Mutations in an antibody Fv against a bacterial oxaloacetate tautomerase

A glutamate on one helix of bacterial oxaloacetate tautomerase marked the modelled site, with all three VH loops gathered around it. All structures and binding outcomes here were computed, and none was measured.

Target: MPLTHISMRQGKSEAYRQAIFDSLCRALHETFGVPEDNQFMTIHEHAPGNFRYGPSYLGIQRSDDLLFIQITANNTRTIEQKQALYRRIQGLLSESPGVRPEDVFINLIEVEKENWSLGNGMAQYA

Starting design: VH: QVQLVQSGAEVKKPGASVKVSCKAFGYTFTSYKIHWVRQAPGQGLEWVGWINPHFDVTNYAQKFQGRVTMTRDTSISTAYMELSRLRSDDTAVYYCARRGKWYGRLDIWGQGTMVTVSS VL: DIQMTQSPSSVSASVGDRVTIACRASESIVILLNWYQQRPGKAPQLLIYAASNLHSGVPSRFSGSGSGTDFTLTINSLQPEDFATYYCQQSLVGDVTFGGGTKLEIK

The predicted pose of the binder on its target:
Amino acid sequence: MPLTHISMRQGKSEAYRQAIFDSLCRALHETFGVPEDNQFMTIHEHAPGNFRYGPSYLGIQRSDDLLFIQITANNTRTIEQKQALYRRIQGLLSESPGVRPEDVFINLIEVEKENWSLGNGMAQYA
Amino acid sequence: QVQLVQSGAEVKKPGASVKVSCKAFGYTFTSYKIHWVRQAPGQGLEWVGWINPHFDVTNYAQKFQGRVTMTRDTSISTAYMELSRLRSDDTAVYYCARRGKWYGRLDIWGQGTMVTVSS
Amino acid sequence: DIQMTQSPSSVSASVGDRVTIACRASESIVILLNWYQQRPGKAPQLLIYAASNLHSGVPSRFSGSGSGTDFTLTINSLQPEDFATYYCQQSLVGDVTFGGGTKLEIK
């Protein structure tokens, strides 16, 4: 069960944003086994004054096309699966909609299954 | 019926260029990436690159950077691969292949185009 | 770069035999491995995707297994039409990498 938040600069087309959703959906499906109908994602667009990043931190040259991708998921995956997820997200985004590898920033947050309520005030995974 | 149909065989001299076409039938051309893969006589499969026809984004194998250009014409559902400054070791069958939606699989292949480079 | 190593490079077998072909990735690709069959003079055709899923129309005598770095393609009860070269391909990274191929010769 992943919840994905994507923060980016405003100004990209609807098709561009849909391609981001589709690429993340495919990466999570292929590497984490997440069902296609179990995809919960939001894109938040920011004005220039509300979007700050390290332009060269760790020698990685980032641009205003930077995506902050925060994924909350159950703590049930191996380090190999997580590393494959990062590589697959970067690869698929570079193909569609064409995001540079340097502009793909990923933070994975792992939680216990009991920390989800998917609706109706229930802990469906507890 | 879903298929990819490629242009006919080409014979070229060293230093020339070749442009191979790949026409898509039976599916929405812009919804799938097209890969180009070549095979020299008696050899294995070698990836040349891919194009995303919707966003017009390309990626080429390092070996072909600076010599290959992949384009498309969405109005006729056709992808193109152009290889310049041909050498005798570019003699190969060139395939186009559609990448399916999932798992990066190449699910539909063209029939191949033989390109012969000889002096 | 992910390097794909196939073994053996060729094999001779009889109709009815069971044949196993190996593919090893230089680093973990989880299950992101596809298999292709290429009959002489023909284009390659997708055989198995995501390590173990048969592509539509592929006979059930074909099977795939493995995850991580080590993968196998198995043909149970080899048929004359199975004379072909078999390629594995990783799909984790955008620079597609094929194995060197395994030529299956039927005696």

Numbering is sequential along each chain. Binder residues carry VH or VL, and all others belong to the target.

The glutamate, E95, initially lay against VH K33 and VH W50, formed a salt bridge with VH R99, and hydrogen-bonded through its backbone to VH N52. VH W102 and VH Y103 covered the helix bearing R26, H29 and E30, while the VL loops met A84, R87 and R88. This design was the first running best.

VH K33→D + VH N52→R, when placed in the running best, shifted predicted binding very unfavorably. The lysine had sat near the like-charged R26, and the asparagine had held the E95 backbone. The variant could not be placed reliably. Aspartate may have repelled E95, or arginine may have been too bulky.

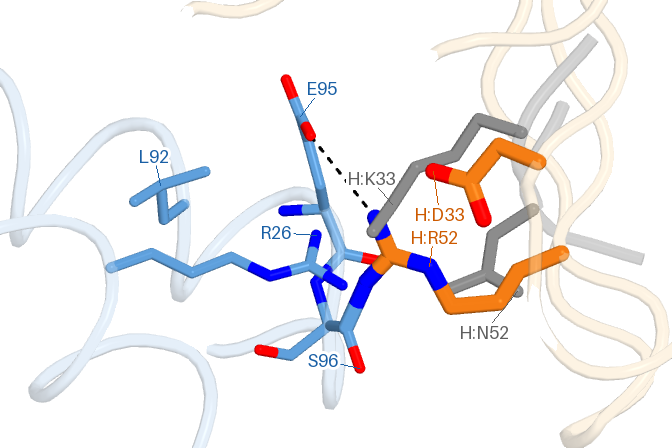
VH K33→D + VH N52→R, with old side chains in gray, new ones in orange, and target R26, L92, E95 and S96 in blue. In every panel, a dashed line is a polar contact in that particular model; the text counts only contacts that most of the models share.

Basically, VH Y103→H + VH G104→Y pushed predicted binding far downward. The tyrosine had hydrogen-bonded to H29 and rested on H29 and E30, while the glycine had grazed E30 and R88. No dependable pose emerged, possibly because the tyrosine contacts were disturbed or a ring could not fit in place of glycine.

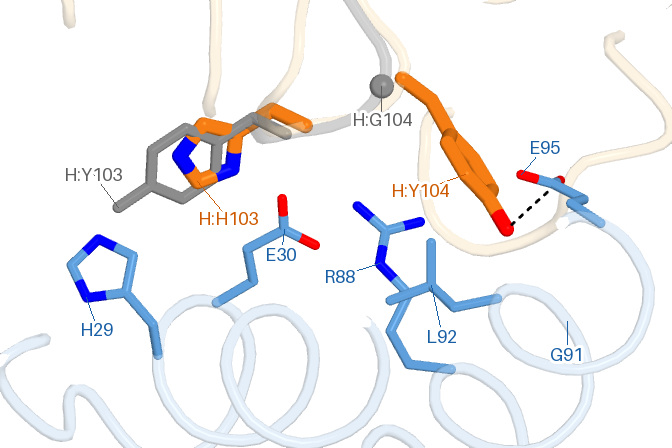
VH Y103→H + VH G104→Y beside target H29, E30, R88 and E95.

The binder was altered by VH Y103→F + VL L92→A. Its modelled grip was thereby greatly loosened, and its placement became uncertain. Phenylalanine lacked a hydroxyl to offer H29, and alanine lacked most of the side chain that had covered A84, R87 and R88. Either loss could have been responsible.

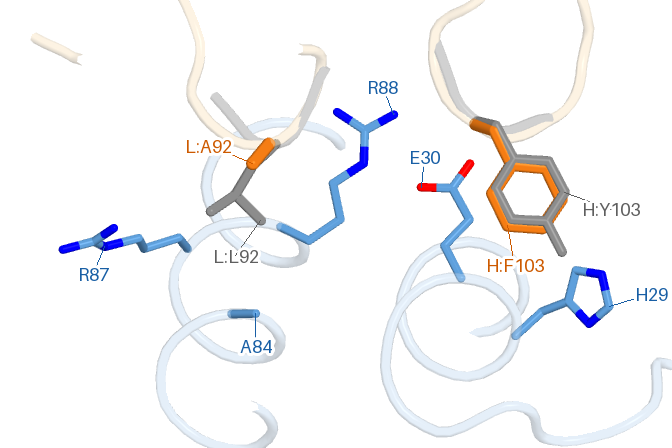
VH Y103→F + VL L92→A with target H29, E30, A84, R87 and R88.

VH K33→I + VL E27→Q was evaluated for its effect on predicted binding, and the call was favorable. Isoleucine kept the packing on E95 without putting a positive charge near R26. Glutamine traded a salt bridge to R87 for a hydrogen bond. Relief of repulsion seemed the likelier cause, though neither mutation was tested alone. The variant became the running best.

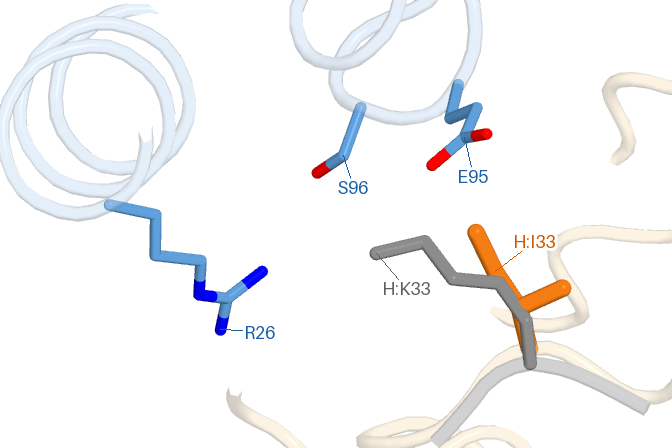
VH K33→I near target R26, E95 and S96.

Here VH W102→Y + VL S91→T kept computed binding about steady. Tyrosine lay against R26, H29 and E36 as tryptophan had, and added a hydrogen bond to E36. Threonine preserved the bond to R88, which came from the binder's backbone. Both conservative changes appeared tolerated, but neither was carried forward.

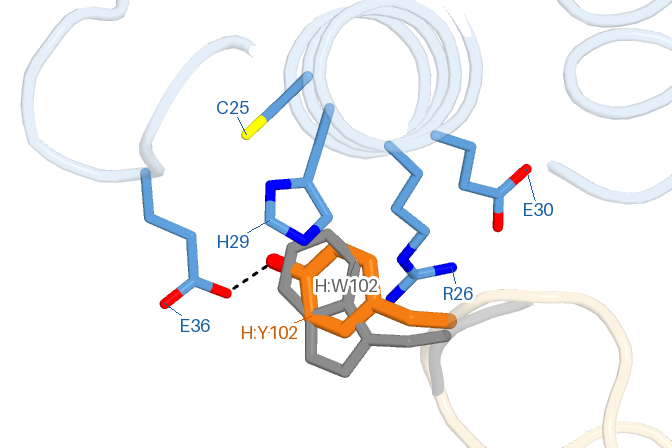
VH W102→Y among target C25, R26, H29, E30 and E36.

VH I33→V + VH V57→K, when placed in the running best, left predicted binding roughly where it was. The shorter valine only brushed E95, lysine retained the contact with G98, and VH W50 gained packing on S94. Small losses and gains may have cancelled, and the running best stayed.

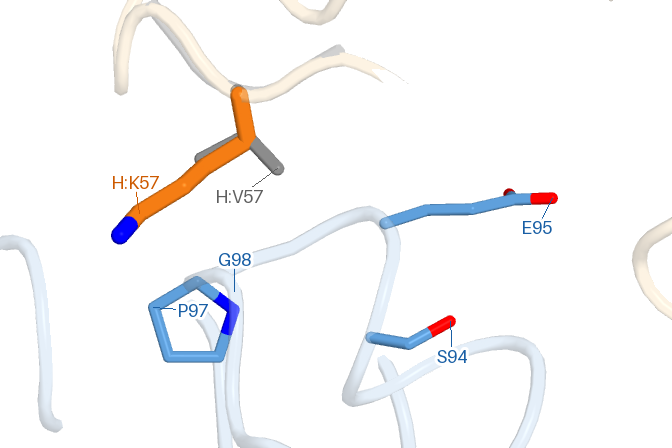
VH V57→K beside target S94, E95, P97 and G98.

Basically, VH N52→P + VH Y103→H pushed expected binding sharply downward. There was no trustworthy pose to inspect. Proline had no side-chain donor to replace the asparagine's bond to E95, and histidine may have been too short to reproduce the tyrosine's bond to H29.

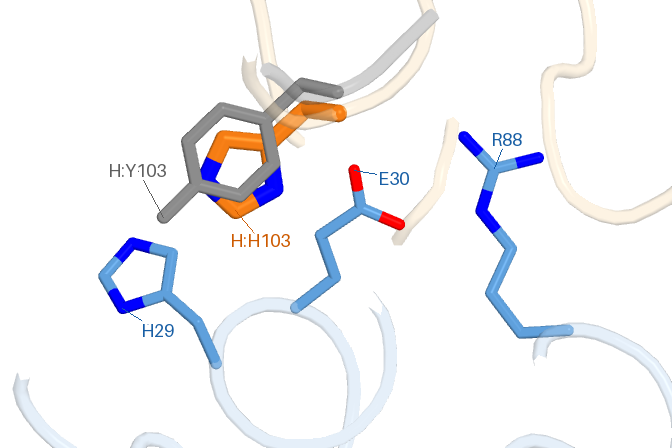
VH Y103→H with target H29, E30 and R88.

The binder was altered by VH R99→E + VL Q27→E. Its predicted grip was thereby tightened, and the variant became the running best. VL E27 regained its salt bridge to R87. VH R99 had bridged to E95 but also sat near R26, whereas the new glutamate faced a like charge in E95. Elsewhere, VH K101 no longer lay charge to charge with R26, and VH W50 reached S94. The restored bridge and reduced repulsion at R26 plausibly outweighed the cost at E95.

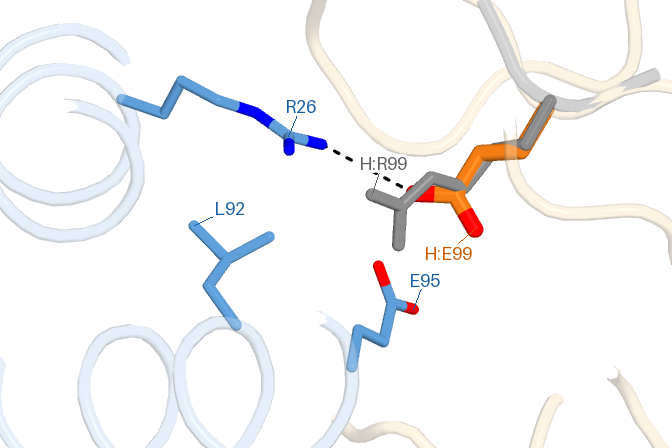
VH R99→E near target R26, L92 and E95.

VH W102→L + VH G104→E was evaluated, and the call on predicted binding was strongly unfavorable. Leucine kept the packing on H29 but gave up R26 and E36. Glutamate formed a salt bridge with R88 while approaching the like-charged E95. VH Y103 also lost its bond to H29, and VL S28 left E80, suggesting a wider disturbance than the new bridge could repay.

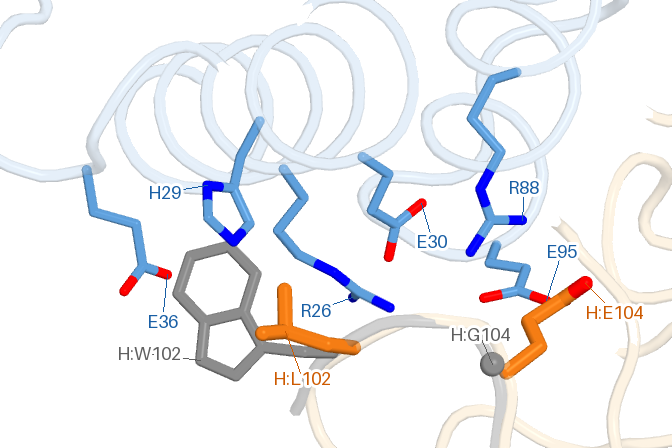
VH W102→L + VH G104→E among target R26, H29, E36, R88 and E95.

Here VH N52→S + VL S28→D lowered predicted binding. Serine still bonded to the E95 backbone, aspartate still rested on E80, and VH F55 picked up contact with S96. The contacts did not explain the decline.

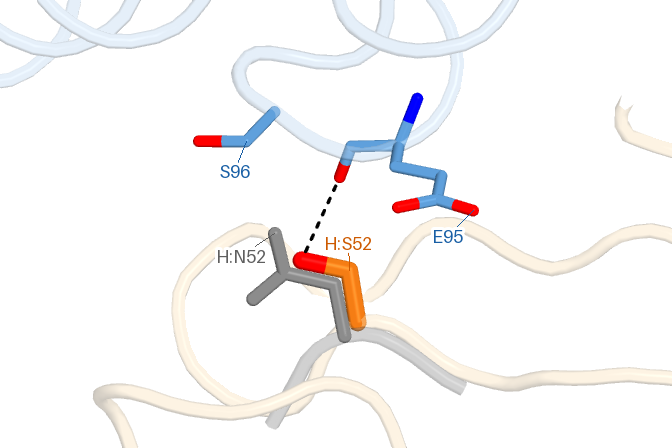
VH N52→S beside target E95 and S96.

VH E99→K + VL I31→N, when placed in the running best, left computed binding about where it was. Lysine turned the repulsion with E95 into a salt bridge but came near the positive R88. Asparagine, like isoleucine, scarcely met E30. With both charges nearby on the target, either sign at VH 99 apparently carried a cost. The pair was not kept.

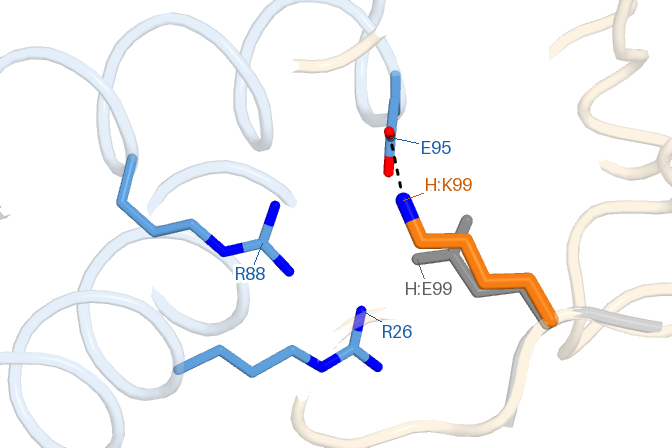
VH E99→K with target R26, R88 and E95.

Basically, VH G104→A + VL L92→V pushed modelled binding downward. Alanine skimmed E30 and R88 much as glycine had. Valine held R87 but lost the leucine's packing on A84 and R88. That shorter reach was a plausible cause, although the VH loop may also have needed glycine's flexibility.

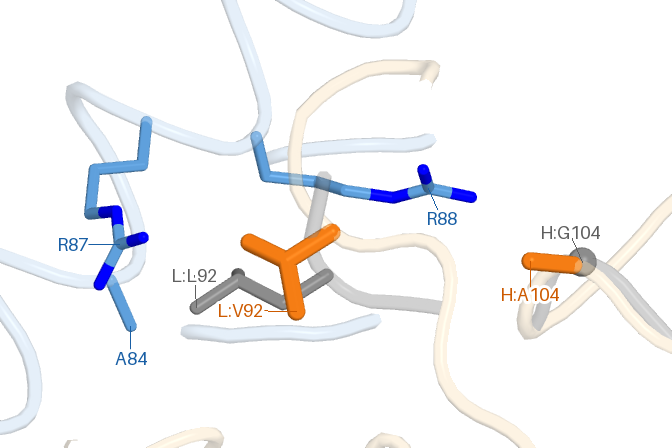
VH G104→A + VL L92→V with target A84, R87 and R88.

The binder was altered by VH Y103→F + VL L32→D. Its expected grip was thereby severely loosened, with no reliable pose. The hydroxyl available to H29 was gone again, and an acid replaced a leucine that had lain against E30, where repulsion would be likely.

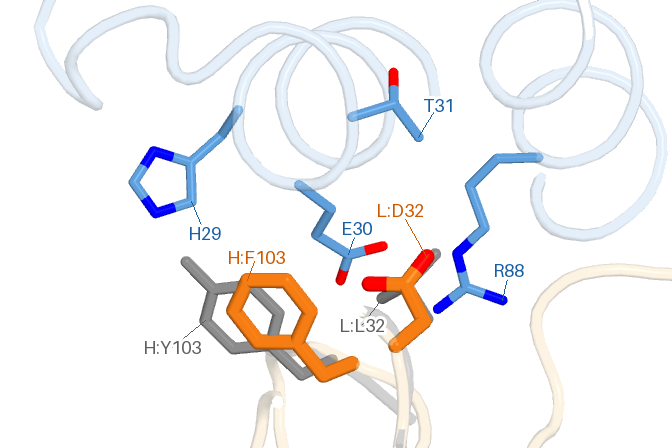
VH Y103→F + VL L32→D, laid onto the earlier design's pose, with target H29, E30, T31 and R88.

VL V93→G + VL D95→P was evaluated for its effect on predicted binding, and the call was favorable. Valine had only grazed R87, and the aspartate, like both replacements, made no lasting contact with the target. Direct contacts therefore did not explain the gain, though glycine and proline may have favored a suitable loop shape. The variant became the running best.

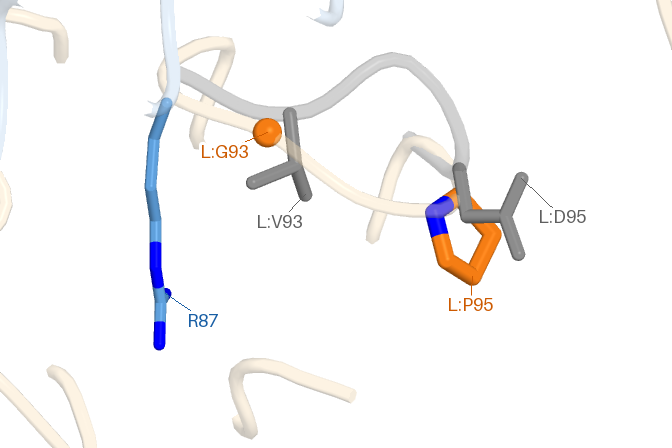
VL V93→G + VL D95→P with target R87.

Here VH Y103→E + VL L92→M lowered predicted binding greatly. The binder took a different pose. Where tyrosine had bonded to H29 and E30, glutamate merely brushed G11, K12 and S13. Where leucine had covered A84 and R87, methionine made a backbone hydrogen bond to R17. Losing the ring and placing an acid by E30 may have disfavored the original site.

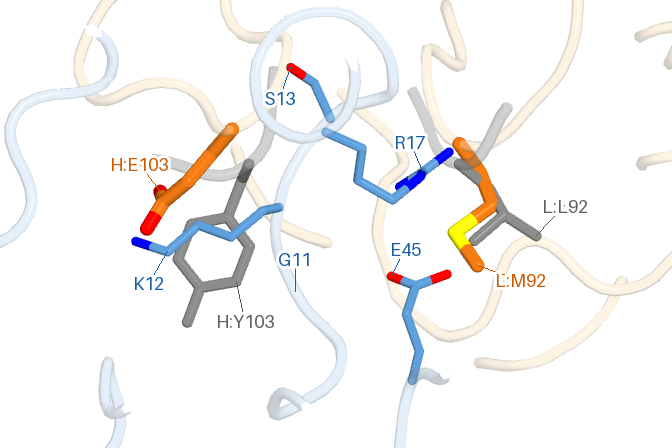
VH Y103→E + VL L92→M, with the old binder laid onto the new pose, near target G11, K12, S13, R17 and E45.

The best design overall carried VH K33→I + VH R99→E + VL V93→G + VL D95→P, with VL 27 back at glutamate. Its predicted binding was far better than that of the starting design, and its interface was modelled with confidence.

Final design: VH: QVQLVQSGAEVKKPGASVKVSCKAFGYTFTSYIIHWVRQAPGQGLEWVGWINPHFDVTNYAQKFQGRVTMTRDTSISTAYMELSRLRSDDTAVYYCAREGKWYGRLDIWGQGTMVTVSS VL: DIQMTQSPSSVSASVGDRVTIACRASESIVILLNWYQQRPGKAPQLLIYAASNLHSGVPSRFSGSGSGTDFTLTINSLQPEDFATYYCQQSLGGPVTFGGGTKLEIK

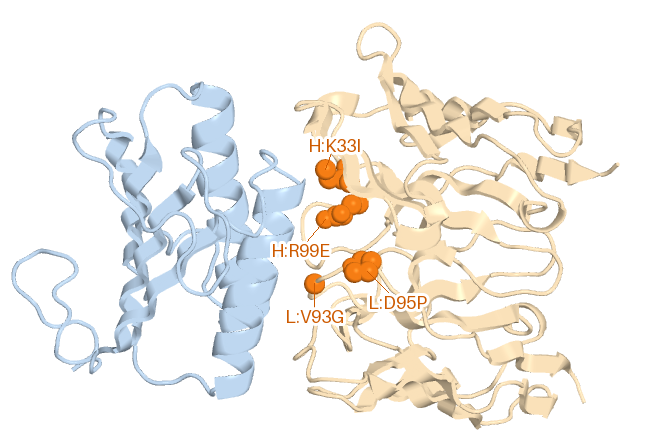
The final complex, with the target in pale blue, the binder in pale orange, and side chains that differ from the start as orange spheres.

The predictions favored an aromatic pair on the helix bearing H29: tryptophan or tyrosine at VH 102, and tyrosine at VH 103, bonded to H29 and through its backbone to E30. Every trial that replaced VH Y103 fared far worse, though each included another mutation. Around E95, they favored a branched nonpolar residue at VH 33, together with VH W50 and the hydrogen bond from VH N52, while VH 99 accepted glutamate or lysine. At R87, the best design used VL E27 for a salt bridge and VL L92 for packing, with glycine and proline at VL 93 and VL 95.

Other contacts completed that interface: VH F55 on A15, Y16, A19 and P97, VH K101 bridging to E36, VL L32 on E30, and the VL S91 backbone bonded to R88. As far as paired mutations could show, the predictions argued against crowding R26 with positive charge, placing acids against E30, enlarging VH G104, shortening VL L92, or removing the aromatic ring at VH 102.